Reshaping a minibinder against a ribonuclease H-like domain

A glutamine juts from a strand of today's target, a ribonuclease H-like domain protein. Two phenylalanines lie close by, and helices flank the strand, one of them carrying a tyrosine and several charged side chains. Our binder has 72 residues. Every structure and every change in binding here comes from computation, and none from measurement.

The target sequence is: MFDWESIEVAINNSHPSSTVYVGCDSKRKSDMISYATVIIIHFEGNKGAQVFKVVETEPAYMSCKDGIRSRLMTEVYKAGEAAMKVKPMCGTRGFEVHVDINPDPAHKSHVAYNEAKGTIFGYVGQEPVFKPDAFAASCAADYDAVRRADKVAKRKELRKAKRKSRRHRNSK

The starting binder is: MLEEILKNITPSDQILVYIVDKKDVDRLKREVREYAKKKYPNVRIRLEAEDDKEDDGGYVFFYIFVKKLKSR

In silico complex, binder last:
Amino acid sequence: MFDWESIEVAINNSHPSSTVYVGCDSKRKSDMISYATVIIIHFEGNKGAQVFKVVETEPAYMSCKDGIRSRLMTEVYKAGEAAMKVKPMCGTRGFEVHVDINPDPAHKSHVAYNEAKGTIFGYVGQEPVFKPDAFAASCAADYDAVRRADKVAKRKELRKAKRKSRRHRNSK
Amino acid sequence: MLEEILKNITPSDQILVYIVDKKDVDRLKREVREYAKKKYPNVRIRLEAEDDKEDDGGYVFFYIFVKKLKSR
């Protein structure tokens, strides 16, 4: 169970330019499956992060009996429930819910795309972030979260700069 | 940097990650251990620095793993 008081303190201690990510990942080993739900506060300026994590383990038949769709939707439900608690704490900070689902129909995880989109919107009033940018939903190791958050932030800044350059050229 | 790190250490299961100057790692380990031992006797701290052999900037990831122990 998450320590919601500690999470709220951590978010409030962070700079208002920080971004909060919520995601859930799973790993199956034999007949058991573990769901790791994470809340990541990525500090302003890529100076670091604070990670809270809860792992829930159950027999695989409870959530995987209908194949990959059932497993992915269980991840989505766990991320959504955590996100619903966290979003009110964030104020003006960036807030994203990440799901381990690809919007490209060529990928197996696409089977859950429409349901995940609707489910997260129902929980928090915004669409989730999908693969490949959904690092909080695909990161099983806490060490990788900061590197992936930094890469995504740099990519977004490059995209913004490119769009501004196009607009200035077109004014002539 | 040290003040910000210590402020964020609370008695809760969590991981703190900071990008720090490699030269500061030994000092930060000592100071974080001392602070945590004094202020939170029911918390176990594990400290790691990630040595990146490809890092040419002199900065490393400094990890603080916080585990809240059950009361006795």
């Amino acid at each position: 169970m998450f320590d919601w008081e500690s999470i709220e303190v951590a978010i409030n201690n962070s700079h208002p330019s920080s971004t909060v990510y919520v995601g859930c990942d799973s790993k199956r080993k034999s007949d058991m499956i573990s769901y790791a739900t994470v809340i990541i506060i990525h500090f302003e300026g890529n100076k670091g992060a604070q990670v809270f994590k809860v792992v829930e383990t159950e027999p695989a038949y409870m959530s995987c009996k209908d194949g990959i769709r059932s497993r992915l939707m269980t991840e989505v439900y766990k991320a959504g429930e955590a996100a619903m608690k966290v979003k009110p704490m964030c104020g003006t900070r960036g807030f994203e819910v990440h799901v381990d689902i690809n919007p490209d129909p060529a990928h197996k995880s696409h089977v859950a795309y429409n349901e995940a989109k609707g489910t997260i919107f129902g929980y928090v009033g915004q669409e989730p972030v999908f693969k490949p940018d959904a690092f909080a939903a695909s990161c099983a190791a806490d060490y990788d979260a900061v590197r992936r958050a930094d890469k995504v932030a740099k990519r977004k800044e490059l995209r913004k700069a490119k769009r501004k350059s196009r607009r200035h050229r077109n004014s002539k | 940097m040290l003040e910000e790190i210590l402020k964020n250490i609370t008695p809760s299961d969590q991981i703190l990650v900071y990008i720090v100057d490699k030269k500061d790692v030994d000092r930060l380990k000592r100071e974080v251990r001392e602070y945590a031992k004094k202020k939170y006797p029911n918390v176990r701290i594990r400290l790691e620095a990630e040595d990146d052999k490809e890092d040419d900037g002199g900065y490393v990831f400094f990890y603080i793993f916080v585990k809240k122990l059950k009361s006795r």

At the outset, the binder's first strand runs alongside the target's, with Ile15, Val17 and Ile19 making backbone hydrogen bonds to target Val51, Ala49 and Lys47. The binder's other strands lean on the helix bearing target Tyr143 and Arg147. All substitutions are in the binder, and each trial builds on the best design so far and is judged against it.

We begin with L16F and E50Q. Leu16, in the binder's first strand, rests against target Gln50, while Glu50, in its second, forms a salt bridge with target Arg147. The pair ranks worse. Phenylalanine keeps the leucine's contact, but the neutral glutamine only grazes Arg147, and hydrogen bonds from binder Asn8 and Ile19 disappear. Lost charge and added bulk are both plausible causes.

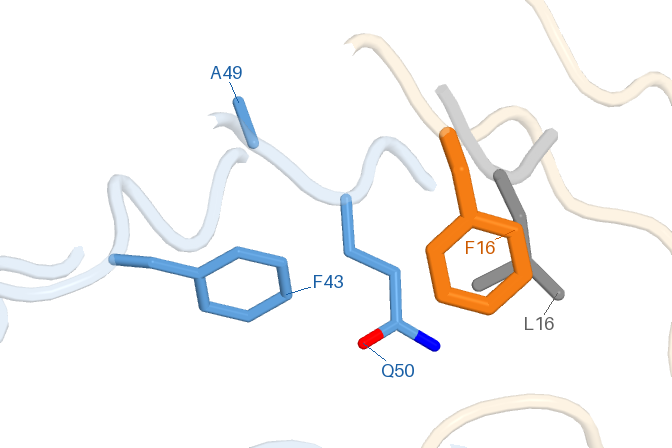
L16F beside target Phe43, Ala49 and Gln50, with the old side chain in gray, the new one in orange and the target's residues in blue. Only one of the repeated predictions is pictured each time, with dashes for its possible hydrogen bonds; a bond that most other predictions lack is treated as absent in the text.

Next come L16T and F65L. Leu16 again starts against target Gln50, and Phe65, in the binder's third strand, lies on target Tyr143. Predicted affinity is far lower. The variant cannot be placed reliably on the target, so we have no new contacts to read. Both side chains shrink, which may remove too much nonpolar surface.

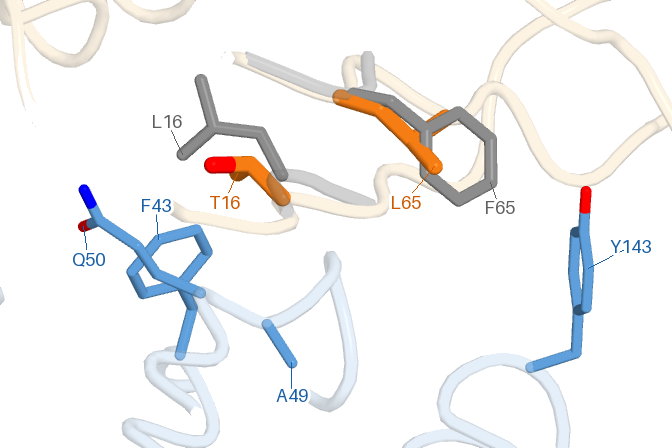
L16T and F65L, laid onto the earlier design's pose, with target Phe43, Gln50 and Tyr143.

Now take D13V and I15L. Asp13, in a binder loop, just brushes target Phe52, while Ile15 pairs with target Val51 and leans on Asp142. This is expected to hurt badly, and again no dependable pose emerges. Leucine lacks the branching near the backbone that suits isoleucine to a strand, and the loop may need its aspartate, but we cannot separate these ideas.

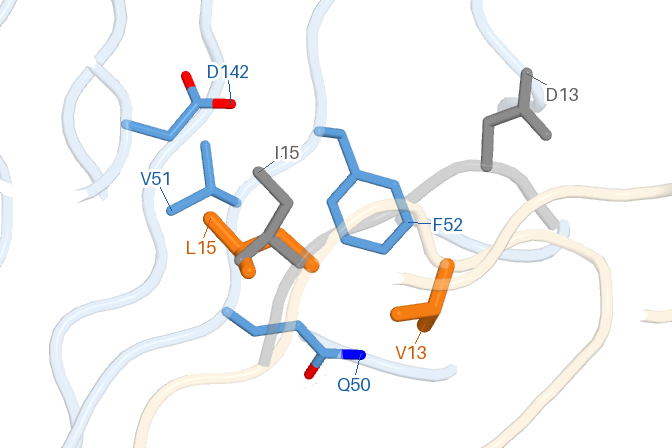
I15L and D13V, laid onto the earlier design's pose, near target Gln50, Val51, Phe52 and Asp142.

I19K changes a first-strand residue whose backbone bonds to target Lys47. The design ranks better, and we carry Lys19 forward. The backbone bond remains, and binder Glu4 gains a salt bridge to Lys47. Lysine may suit these polar surroundings, near target Asp150, better than isoleucine does, though its own contacts here do not explain the gain.

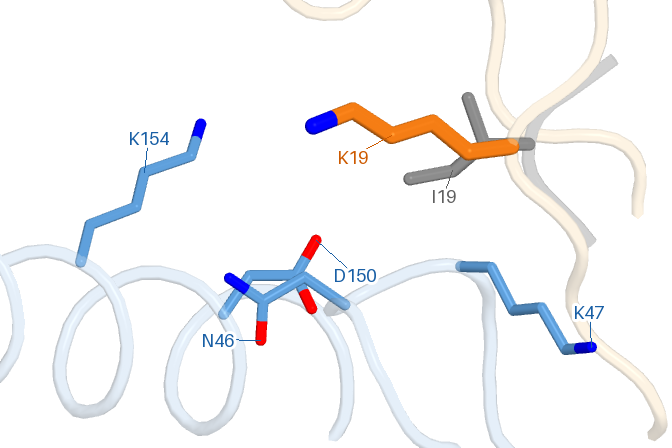
I19K with target Asn46, Lys47, Asp150 and Lys154.

The following trial combines K7T and Y18F. Lys7, on the binder's first helix, touches target Asn13, and Tyr18, in its first strand, sits against target Phe43. Together they are predicted to be harmful. Phenylalanine still meets Phe43, but threonine hardly reaches Asn13. Being short and less comfortable in a helix, threonine is the likelier cause, although the missing tyrosine hydroxyl could also matter.

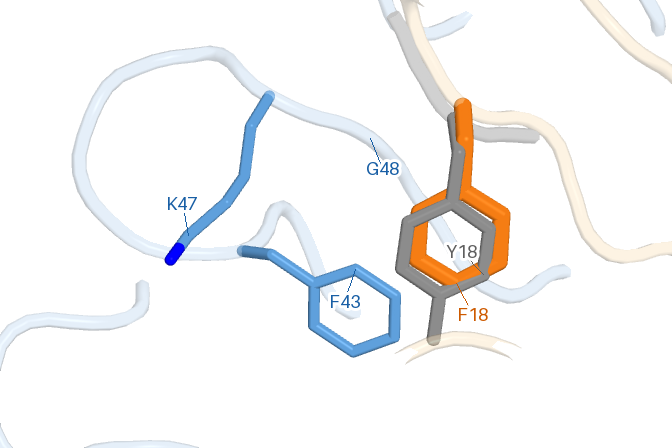
Y18F next to target Phe43, Lys47 and Gly48.

Consider Q14H with Y63Q. Gln14, in the binder's first strand, hydrogen-bonds to target Gln50 and touches Phe52, while Tyr63, in its third, rests on target Tyr143. Predicted affinity is higher, so both substitutions stay. Histidine keeps the glutamine's contacts and also lies against Gln50, and Gln63 still touches Tyr143. Binder Val17 and Glu50 now reach Tyr143, and Leu16 reaches target Phe43, while Phe65 loses its contact and Lys19 its backbone bond. A polar ring at 14 and less bulk at 63 may let the binder settle more closely, but neither can claim the credit alone.

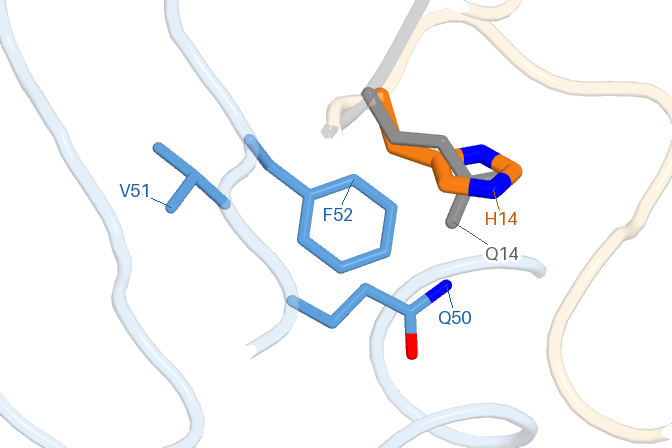
Q14H alongside target Gln50, Val51 and Phe52.

Then we have N8W and H14Y. Asn8, on the binder's first helix, touches target Phe43 and bonds through its backbone to Gln50, the residue that His14 also hydrogen-bonds to. The result ranks far worse. Tryptophan spreads over target Ala10, Asn13, Ser14, Phe43 and Gln50, and tyrosine covers Gln50 and Phe52, yet neither hydrogen-bonds to Gln50. Covering a polar amide while taking away its partners is probably costly.

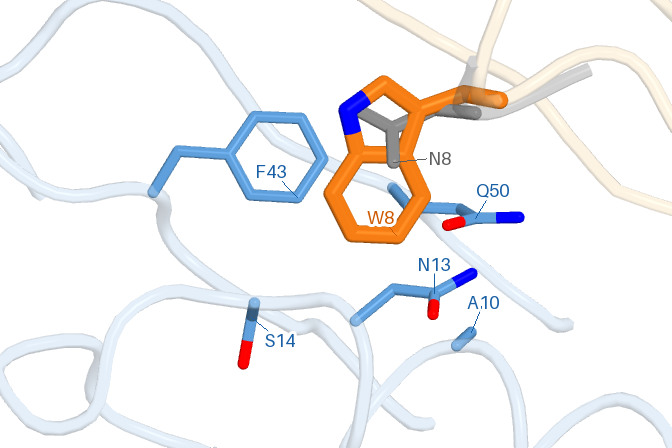
N8W among target Ala10, Asn13, Ser14, Phe43 and Gln50.

I15V trims the binder residue whose backbone pairs with target Val51. This is predicted to be harmless but no improvement, so Ile15 stays. Valine keeps the pairing and touches target Asp142, while binder Lys19 regains its backbone bond but sits near the like charge of target Lys154. Valine branches as isoleucine does, which probably makes it an equally good strand residue.

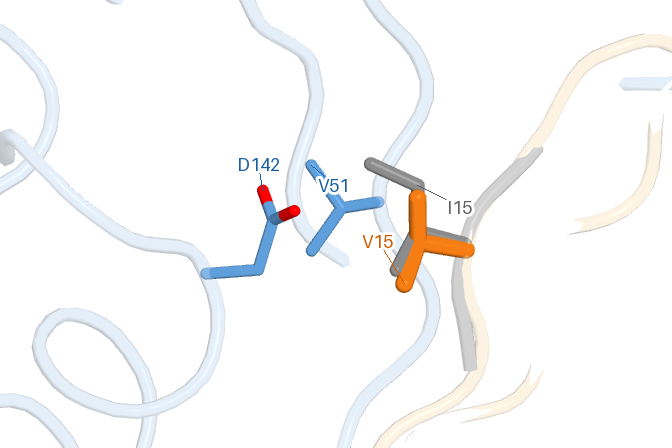
I15V with target Val51 and Asp142.

Now try I15K with E54Y. Ile15 supplies that same backbone pairing, and Glu54, in a binder loop, lies against target Arg147 and forms a salt bridge with Lys151. Predicted affinity is lower. Lysine keeps the pairing and makes a salt bridge to target Asp142, while tyrosine touches Arg147 but gives up the link to Lys151. The new charge pair seems not to repay the loss of the old one, of a branched strand residue, or of both.

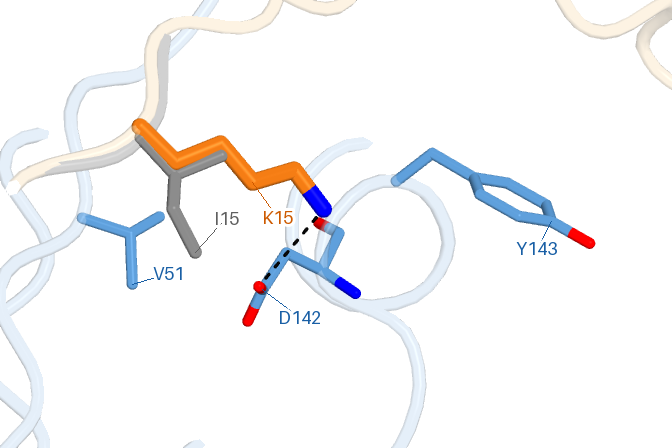
I15K near target Val51, Asp142 and Tyr143.

S12Y and D13I alter neighbours in a binder loop. Ser12 lightly skims target Asp3, Ser6 and Phe52, and Asp13 skims Phe52. The pair is expected to hurt a great deal. Tyrosine now presses on Asp3 and Ser6, and isoleucine on target Gln50 and Phe52, but binder His14 abandons Gln50 for target Val51 and Lys53. The bulkier loop appears to push the start of the strand out of position.

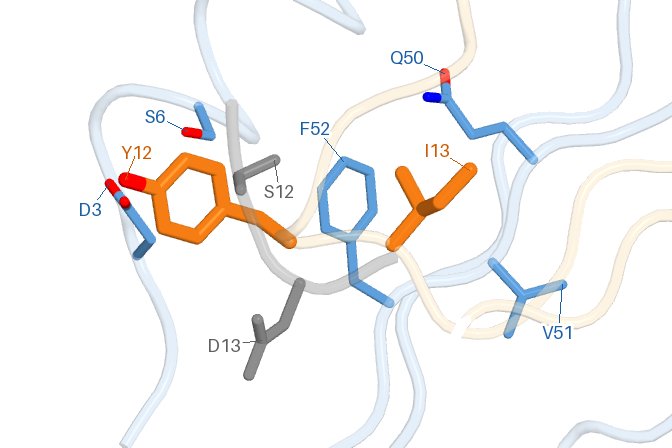
S12Y and D13I with target Asp3, Ser6, Gln50, Val51 and Phe52.

Next are H14Q and E54D. Binder His14 bonds to target Gln50 and lies on it and Phe52, while Glu54 touches target Arg147 and pairs with Lys151. This ranks worse. Aspartate forms salt bridges to both, although binder Lys53 now comes close to the like-charged Arg147. Glutamine keeps the hydrogen bond but no longer lies against Gln50, and binder Leu16 leaves target Phe43. That fits a preference for histidine at 14 without isolating it.

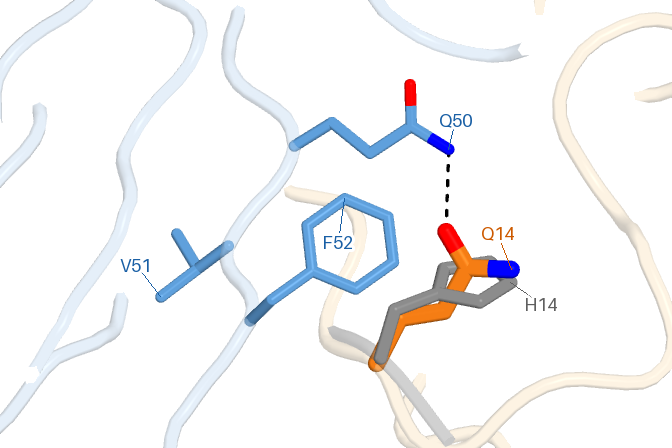
H14Q beside target Gln50, Val51 and Phe52.

V17I and Y18F both fall in the binder's first strand. Val17 pairs with target Ala49 and nestles against Asp142, Tyr143 and Val146, and Tyr18 touches target Phe43 and Lys47. Predicted affinity is about the same, and neither is kept. The new residues make the same contacts as the old. There seems to be room for another methyl group at 17 and little need for the hydroxyl at 18, which points further toward K7T as the earlier problem.

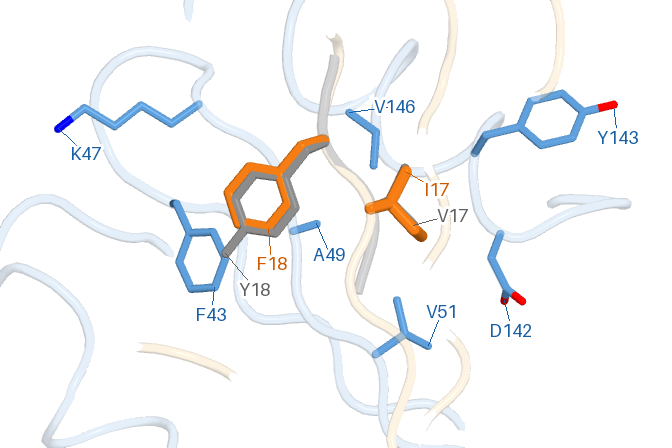
V17I and Y18F with target Phe43, Lys47, Ala49, Val51, Asp142, Tyr143 and Val146.

Here is T10L together with V17I. Thr10, in a binder loop, scarcely meets target Gln50, and Val17 sits between the target's strand and helix as just described. The combination is expected to help, and both are carried forward. Leucine reaches target Ser6, Val9 and Ala10, isoleucine keeps the valine's contacts, binder Ser12 gains a hydrogen bond to target Asp3, and Lys19 recovers its backbone bond. Since V17I made little difference alongside Y18F, leucine on this largely nonpolar helical patch is the probable source, though it is never tested alone.

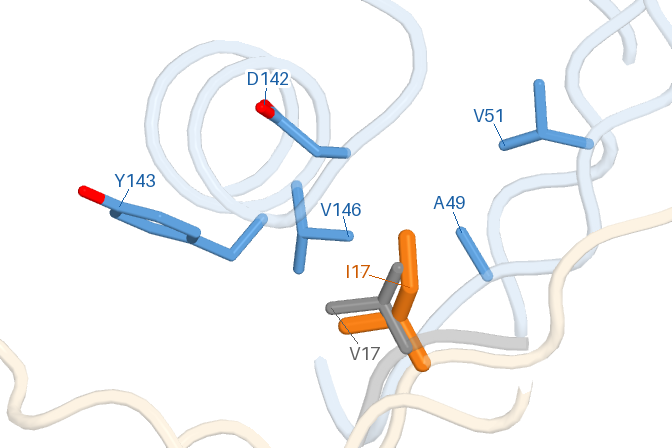
V17I against target Ala49, Val51, Asp142, Tyr143 and Val146.

We turn to S12K and I15W. Binder Ser12 now touches and hydrogen-bonds to target Asp3, and Ile15 pairs with target Val51. The variant ranks far worse. Lysine forms a salt bridge with Asp3, and tryptophan keeps the pairing while reaching target Lys53 and Ala141. However, binder Leu10 slides off Val9 and Ala10 toward target Phe52. One or both larger side chains may be prying it from its patch.

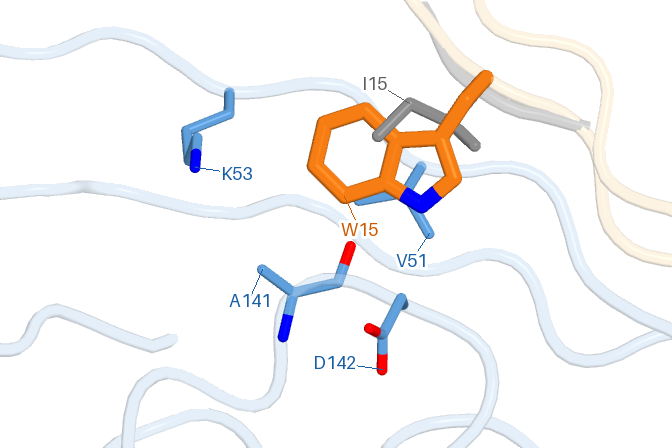
I15W with target Val51, Lys53, Ala141 and Asp142.

E4D and I15V each shorten a side chain. Glu4, on the binder's first helix, forms a salt bridge with target Lys47 while sitting near the like-charged Glu44, and Ile15 pairs with target Val51. The ranking is essentially unchanged, so we keep the best design so far. Aspartate holds the salt bridge without that close approach to Glu44, valine holds the pairing, and binder Lys7 leaves target Asn13. Both positions seem to tolerate a smaller residue of the same kind.

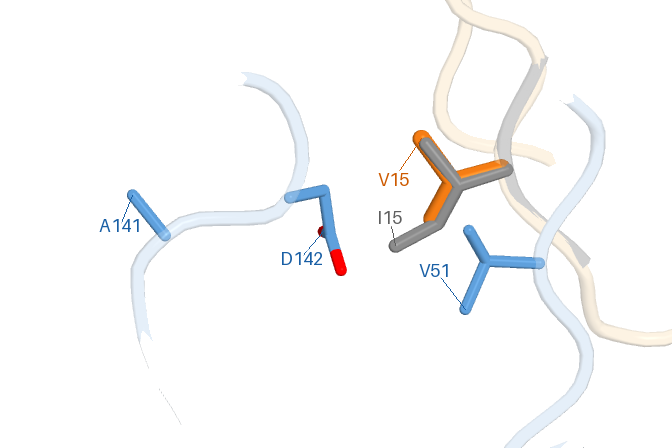
I15V near target Val51, Ala141 and Asp142.

N8H replaces the binder's helical asparagine, whose backbone bonds to target Gln50. It is predicted to be neither helpful nor harmful, and Asn8 stays. Histidine preserves that bond and touches target Asn13 and Phe43, but binder Glu4 and Lys19 lose their bonds to target Lys47, and Lys7 leaves Asn13. The gains and losses may simply cancel.

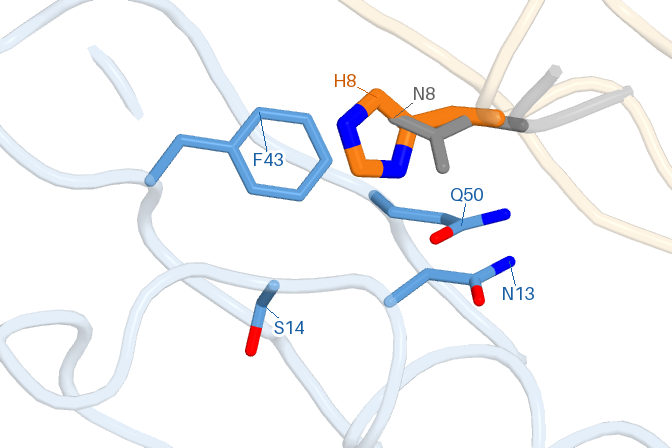
N8H with target Asn13, Ser14, Phe43 and Gln50.

The best design overall is therefore the one carrying T10L, Q14H, V17I, I19K and Y63Q. It ranks far better than the start, and its interface is predicted with confidence.

Its sequence is: MLEEILKNILPSDHILIYKVDKKDVDRLKREVREYAKKKYPNVRIRLEAEDDKEDDGGYVFFQIFVKKLKSR

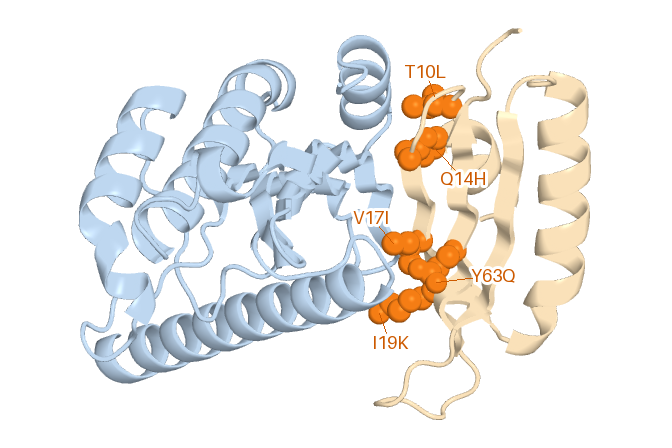
The whole final complex, with the target pale blue, the binder pale orange and the side chains that differ from the start as orange spheres.

So what does this target want? The predictions favor a binder strand paired with target Val51, Ala49 and Lys47, with isoleucine or valine at binder positions 15 and 17, leucine at 16 and an aromatic ring at 18 against target Phe43. They favor hydrogen bonds to target Gln50 from His14 and the backbone of residue 8, and leucine at 10 against target Val9 and Ala10. Target Tyr143 is met by binder Ile17, Glu50, Phe61 and Gln63, so position 63 need not be aromatic.

Around the rim, the predictions favor complementary charges. In the final model, binder Lys19 pairs with target Asp150, while binder Glu4, Asp52 and Glu54 pair with target Lys47, Arg147 and Lys151. They disfavor designs that put bulk at binder positions 12 or 15, make 13 hydrophobic, remove the acid at 50 or 54, or strip target Gln50 of its hydrogen bonds. Those cautions all come from paired substitutions, but they share a lesson: here, extra contacts tend not to raise predicted affinity when they displace the ones already holding the binder in place.